Target, the bacterial DNA-binding protein HU-beta: MAASYGRKHLIDDLTKELDLSKAQAARTVSAVFETLAKKIKKHGKVQVLPFGTFNVAKRAARKGVNPKTGTAIKIKASKSVRFKPSKSLKDSL

Starting binder: SEEEEEEGGMPSSRAIMRSLMRVIQKQAGKKLSEAKLRRAAMMIVGQMVREVMAANGMPPANVEAAMDAFDQ

Predicted structure:
């Protein structure tokens, strides 16, 4: 079974790098993720070098029709987080 | 006091990184060097990059190589 790098590996690496307990490293990861997510939501676009740029992609609400019934419906506005890699990240090999 | 460069509603990459480093410093409960804080922030952001890219169906990026080159 090929293991991929995940949050458990990150937590283990942080315990070694920072000399923290696993519990403390896990809380640190969660706190950083939460902080970054809040900034992305607040600003709509956040650049973090060397990686690239996170942005919120928003599709406007619009009118449509239910194809089965033919009734008018409102297609709700939606949001998603996208990431555009920097040139540096794309070229990192 | 120094005003940060958030004019126009978008903080600089440096301002973002500094905010994450402060979170790490607070969570660690001990003094860490700036180099350790920056590396840790990059490792954690790198994991978020991996997860967001996977969620969007993008191929894996070589996050570790990018971090290593940038830190040189």

The site spans the target's helical face, including L10, L14, V32, F33 and L36, and a neighbouring strand surface carrying K45 to V48, F51, F54 and V81 to F83. The binder has an N-terminal loop and three helices. All structures and binding effects are computed rather than measured, and may be mistaken.

Swapped residues belong to the binder, and the residues they touch belong to the target. Each step is compared with the parent sequence, the best design up to that point.

## Step 1

L20A and Q27M alter helix 1, where L20 rests on target V32, T35 and L36, and Q27 on T28 and A31. The modelled interaction stays about the same, and the parent sequence stands. A20 only grazes V32, while M27 adds R27 to its contacts. Extra packing there and from binder I16 may offset the smaller side chain.

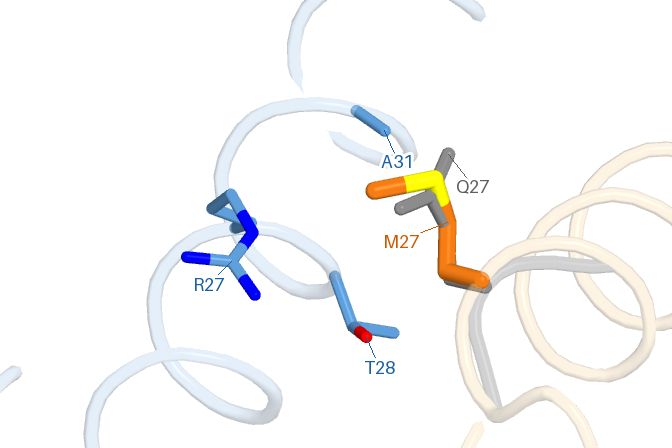
Q27M beside target R27, T28 and A31, with the old side chain gray, the new one orange and target residues blue, as in all close-ups. Throughout, dashed lines are the polar contacts of just the one model drawn; some don't hold up in repeat predictions, and the text doesn't count them.

## Step 2

M48K, E51Y and V63F replace a methionine against target F33, L36 and F54, a glutamate salt-bridged to R7, and a valine on F51. The modelled interaction is little changed, so none is kept. K48 still reaches F33 and F54, probably through its aliphatic stem, and F63 touches L89 instead of F51. Y51 packs on F33 and hydrogen-bonds to the R7 backbone, perhaps compensating for the salt bridge.

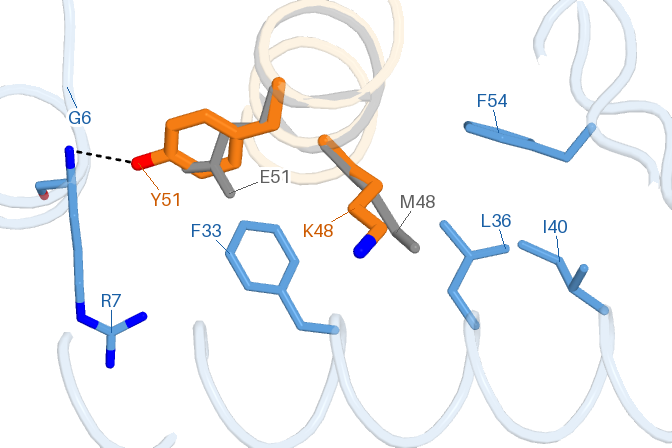
M48K and E51Y among target R7, F33, L36 and F54.

## Step 3

S13V and L20G both fall in helix 1. S13 hydrogen-bonds to the backbone of target L49, and L20 covers V32, T35 and L36. The modelled interaction gets weaker, and the pair is dropped. V13 touches Q47 and L49 without the hydrogen bond, and G20 hardly reaches V32. Since alanine was tolerated at 20, the missing hydroxyl or glycine's poor helix propensity is a likelier cause than lost packing.

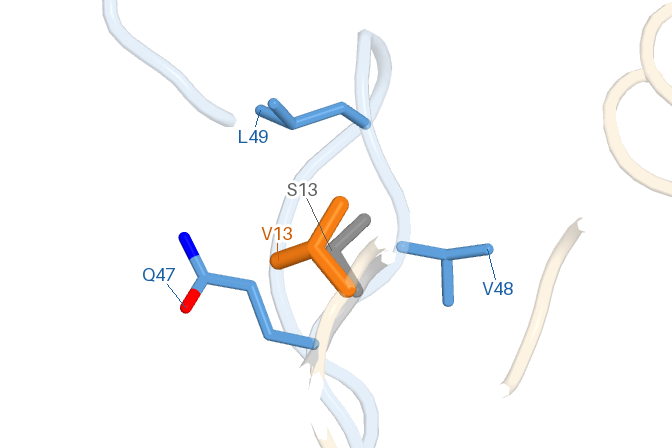
S13V beside target Q47, V48 and L49.

## Step 4

K30Y changes a loop lysine salt-bridged to target D19, and V49L a helix 2 valine set among F51, F54 and F83. A weaker modelled interaction leaves the parent sequence in place. Y30 keeps hydrogen bonds to the L18 and D19 backbone but cannot pair charges. Both L49 and binder M48 lose F54, suggesting that leucine disturbs the aromatic cluster.

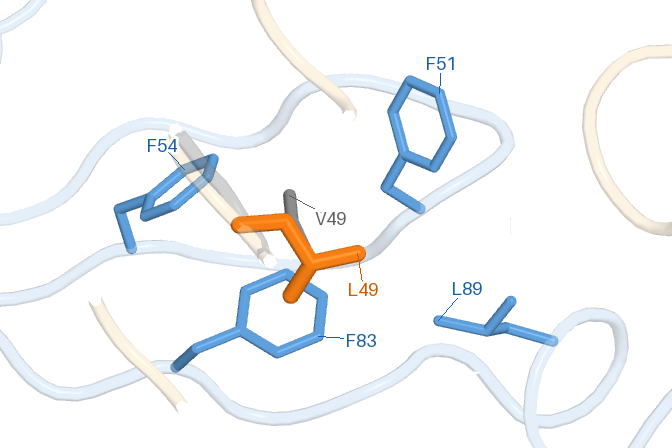
V49L among target F51, F54, F83 and L89.

## Step 5

The swaps are P11L, M42L and N56Q. Loop residue P11 touches target H43, while in helix 2, M42 meets P50 and N56 hydrogen-bonds to the V81 backbone. The modelled interaction gets stronger, and all three enter the parent sequence.

L11 packs on K39, H43 and V46 and forms backbone hydrogen bonds with K45 and Q47, while binder S13 also pairs with the Q47 backbone. Proline lacks an amide hydrogen, so its removal plausibly lets the loop dock along the target strand. L42 contacts F51, and Q56 hydrogen-bonds to R82 and the F83 backbone, so the credit cannot go to one swap.

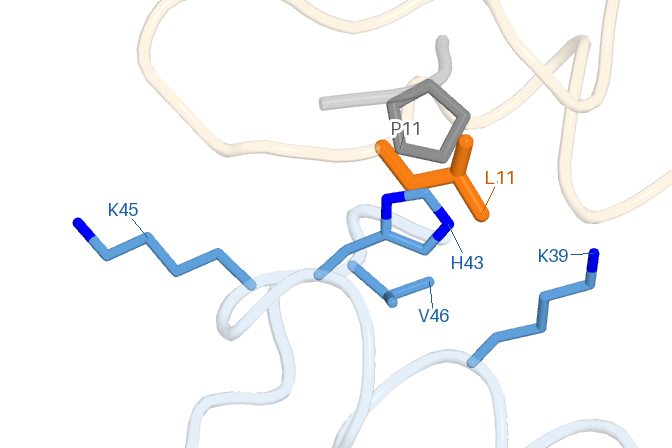
P11L beside target K39, H43, K45 and V46.

## Step 6

Q27E adds a charge against target T28 and A31, and F70Y adds a hydroxyl to the helix 3 ring lying on L49 and P50. Together they leave the modelled interaction about level and are not retained. Both new residues keep the same partners, as might be expected from their similar shapes.

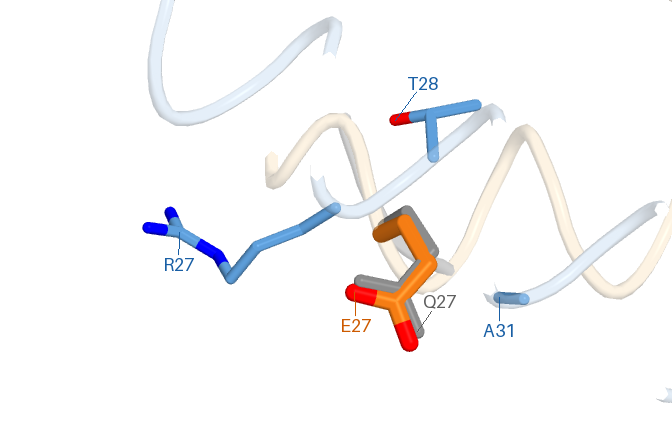
Q27E beside target R27, T28 and A31.

## Step 7

S13F, A40I and Q56W enlarge three side chains. S13 hydrogen-bonds to the backbone of target Q47 and L49, A40 touches L18, and Q56 hydrogen-bonds to R82 and F83. The modelled interaction becomes much weaker, and the set is discarded. F13 and W56 still pack on the strands but lose those hydrogen bonds, while I40 adds L14. Nonpolar bulk appears to be a poor substitute for the polar anchors.

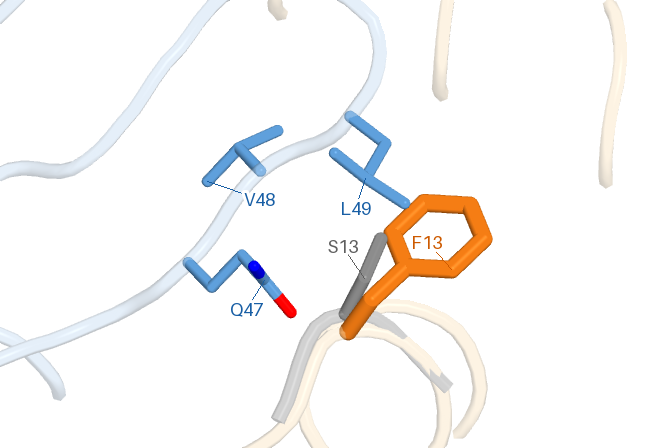
S13F against target Q47, V48 and L49.

## Step 8

V52M lengthens a helix 2 residue lying on target V81, R82 and F83, and A61P stiffens the following loop where it touches L89. With this pair the modelled interaction gets stronger, and both are carried forward. M52 extends to F54, and P61 stays on L89. Methionine's reach or a more ordered loop could be responsible. Binder R39 also gains a salt bridge to target E17, although binder Q56 loses its bond to R82.

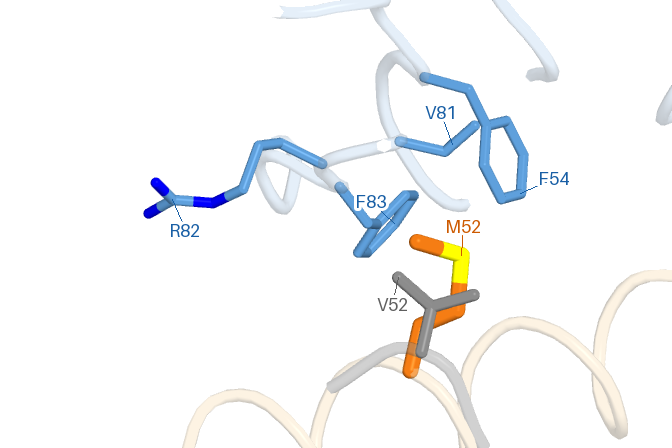
V52M among target F54, V81, R82 and F83.

## Step 9

L11I reshapes the leucine that packs on target K39, H43 and V46 and pairs with the K45 and Q47 backbone. Q56N shortens the glutamine bonded to the F83 backbone. The modelled interaction weakens, so the parent sequence is unchanged. I11 retains only H43, and N56 has no lasting partner. Branching near the backbone may hinder strand pairing, and asparagine seems too short to reach F83.

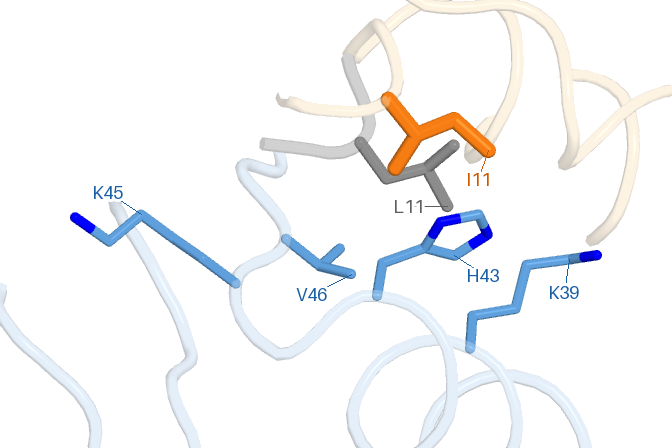
L11I beside target K39, H43, K45 and V46.

## Step 10

E6R and R39E reverse two charges. In the N-terminal loop, E6 hydrogen-bonds to target H43, and in helix 2, R39 pairs with E17. The modelled interaction hardly shifts, and neither swap is adopted. R6 merely brushes H43, and E39 sits near the like charge of E17. The original pairings may contribute little, as is common for solvent-exposed polar contacts.

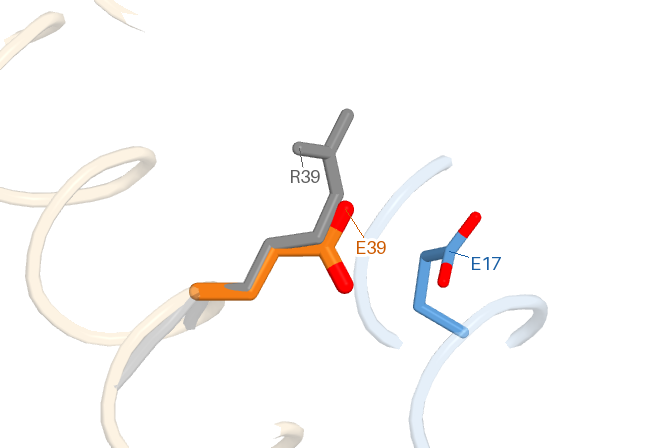
R39E near target E17.

## Step 11

L11W, S12Y and V49L are made together. L11 lies along the target strand from K45 to Q47, S12 skims Q47, and V49 contacts F51 and F83. The result is a far weaker modelled interaction, and the swaps are set aside. W11 loses the backbone pairing and scarcely meets H43, and Y12 makes only glancing contacts. The bulky rings probably dislodge the loop. Binder L49 keeps its partners, but binder M48 again loses F54.

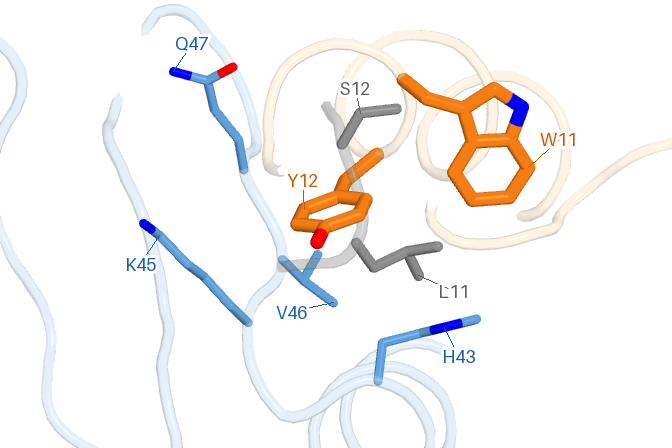
L11W and S12Y near target H43, K45, V46 and Q47, with the old binder laid onto the new pose.

## Step 12

L11W now comes with S13L and I16Y. L11 and S13 hydrogen-bond along the target backbone between K45 and L49, and I16 packs on L36, K39 and V46. The modelled interaction gets weaker, and none is kept. W11 touches only H43, L13 meets V48 and L49 without hydrogen bonds, and Y16 retains only V46. This stretch seems too closely fitted for the larger side chains.

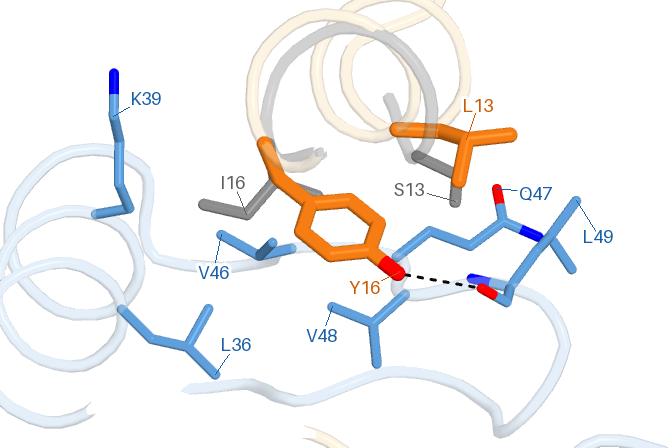
I16Y and S13L among target L36, K39, V46, Q47, V48 and L49.

## Step 13

S19P, V49I and F70Q alter one residue in each helix. S19 grazes target K39, V49 sits on F51 and F83, and F70 covers L49 and P50. The parent sequence remains, because the modelled interaction is weaker. P19 packs on K39 but may distort its helix, and Q70 keeps only P50. I49 gains F54 as binder M48 loses it, echoing the disturbance seen with leucine.

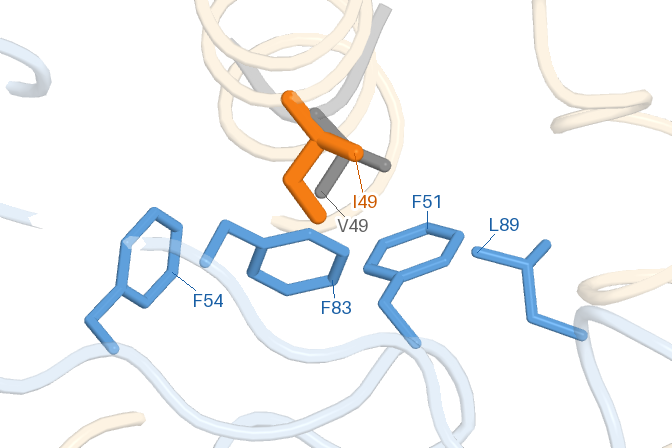
V49I among target F51, F54, F83 and L89.

## Step 14

K36H, R50W and M67W introduce rings. K36 lightly touches target E17 and L18, R50 lies on Y5, and M67 on F51. The modelled interaction weakens sharply, and all three are dropped. H36 packs on L18, while both tryptophans meet F51, with W50 also reaching L89. Binder V63 loses F51 and binder F70 loses L49, so crowding around F51 may displace helix 3.

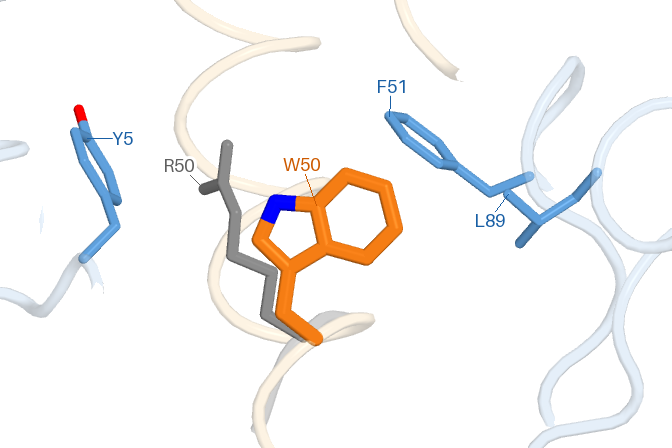
R50W with target Y5, F51 and L89.

## Step 15

The swaps are E4D, S19Q and M52K. E4 forms a salt bridge with target K42, S19 just reaches K39, and M52 lies across F54 and V81 to F83. No clear change in the modelled interaction follows, and the parent sequence stands. D4 adds a salt bridge to K39, and Q19 packs on the same residue. K52 gives up F54 and R82 but hydrogen-bonds to the V81 backbone, so gains and losses may cancel.

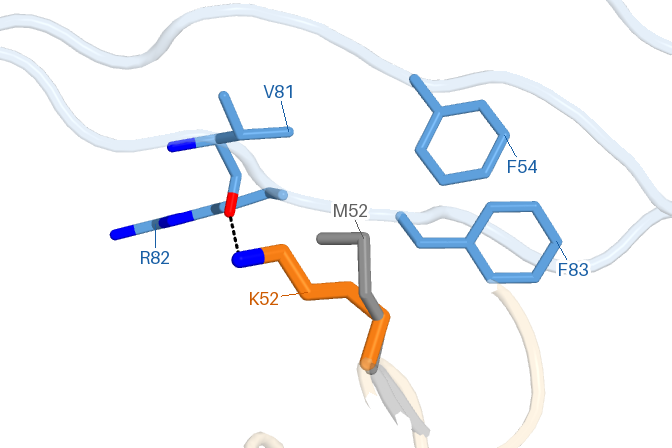
M52K among target F54, V81, R82 and F83.

## Step 16

S13R, G46S and E51Y replace the serine bonded to target Q47 and L49, a helix 2 glycine close to F51, and the glutamate paired with R7. The modelled interaction gets weaker, and the set is not kept. R13 loses the hydrogen bonds, and binder L11 also comes unpaired from the strand. S46 packs on F51, and Y51 on F33. Because E51Y was tolerated in step 2, the loosened loop is a likelier cause.

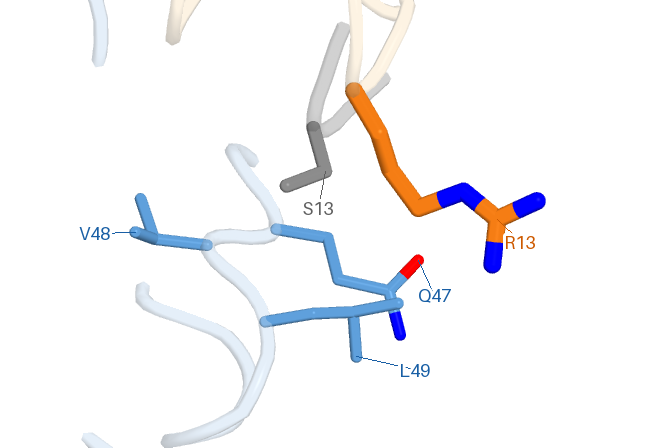
S13R beside target Q47, V48 and L49.

## Step 17

A28I, V45I and N62W add bulk. The A28 backbone hydrogen-bonds to target Q24, V45 nestles among L36, V48, F51 and F54, and loop residue N62 skims L89 and S92. The modelled interaction comes out weaker, leaving the parent sequence as it is. I28 adds target L20 and W62 packs on S92, but I45 loses L36. Position 45 may lack room for isoleucine, though the contacts do not settle the cause.

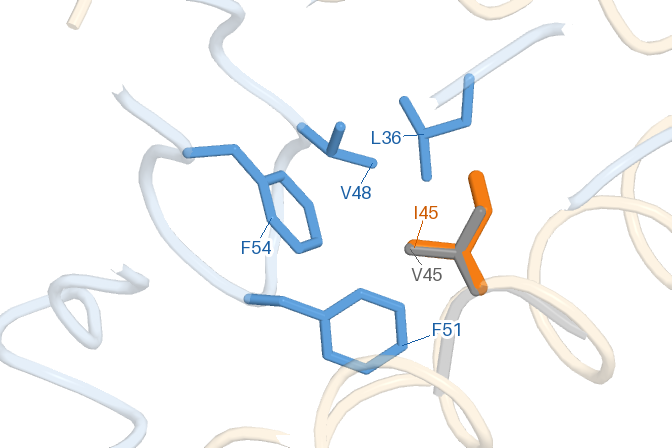
V45I among target L36, V48, F51 and F54.

## Step 18

M10Q changes a loop residue resting on target K45, and S13Y replaces the serine bonded to Q47 and L49. These swaps weaken the modelled interaction and are not adopted. Q10 keeps K45, whereas Y13 packs on V48 and L49 without hydrogen bonds, and binder L11 loses its bond to Q47. Tyrosine's hydroxyl probably sits too far out to stand in for serine's.

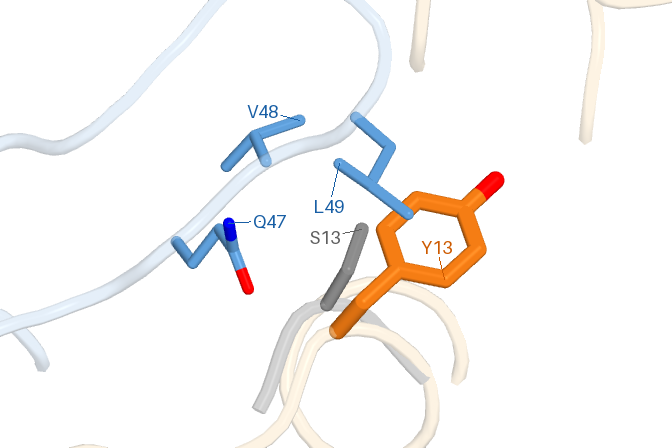
S13Y beside target Q47, V48 and L49.

## What the predictions favor

The best design comes from step 8 and carries P11L, M42L, V52M, N56Q and A61P. Its modelled interaction is much stronger than that of the starting binder, and its interface is predicted with confidence.

Final binder: SEEEEEEGGMLSSRAIMRSLMRVIQKQAGKKLSEAKLRRAALMIVGQMVREMMAAQGMPPPNVEAAMDAFDQ

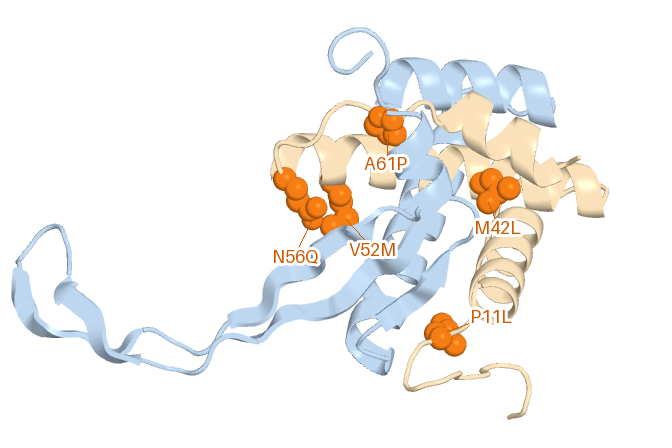
The final complex, with the target pale blue, the binder pale orange and side chains that differ from the start as orange spheres.

The predictions favor a binder that pairs with the target backbone from K45 to L49, using leucine at position 11 and a small hydrogen-bonding serine at 13. Every design replacing that leucine or serine has a weaker modelled interaction, although other swaps always accompany the change.

The target's nonpolar surface is met by closely fitted aliphatic residues. Binder I16, V23 and I24 follow the helix from T28 to K39, I44 lies among L10, L14 and F33, and V45, V49, M48 and M52 meet the aromatic cluster of F51, F54 and F83. Valine appears preferable at 45 and 49, a long flexible side chain suits 52, and glutamine at 56 reaches the F83 backbone. Positions 6, 27 and 39 seem tolerant of changes in charge.

The predictions argue against large rings at positions 11 to 13, tryptophans crowded around target F51, glycine or proline within helix 1, and added bulk that costs hydrogen bonds to the target's strands.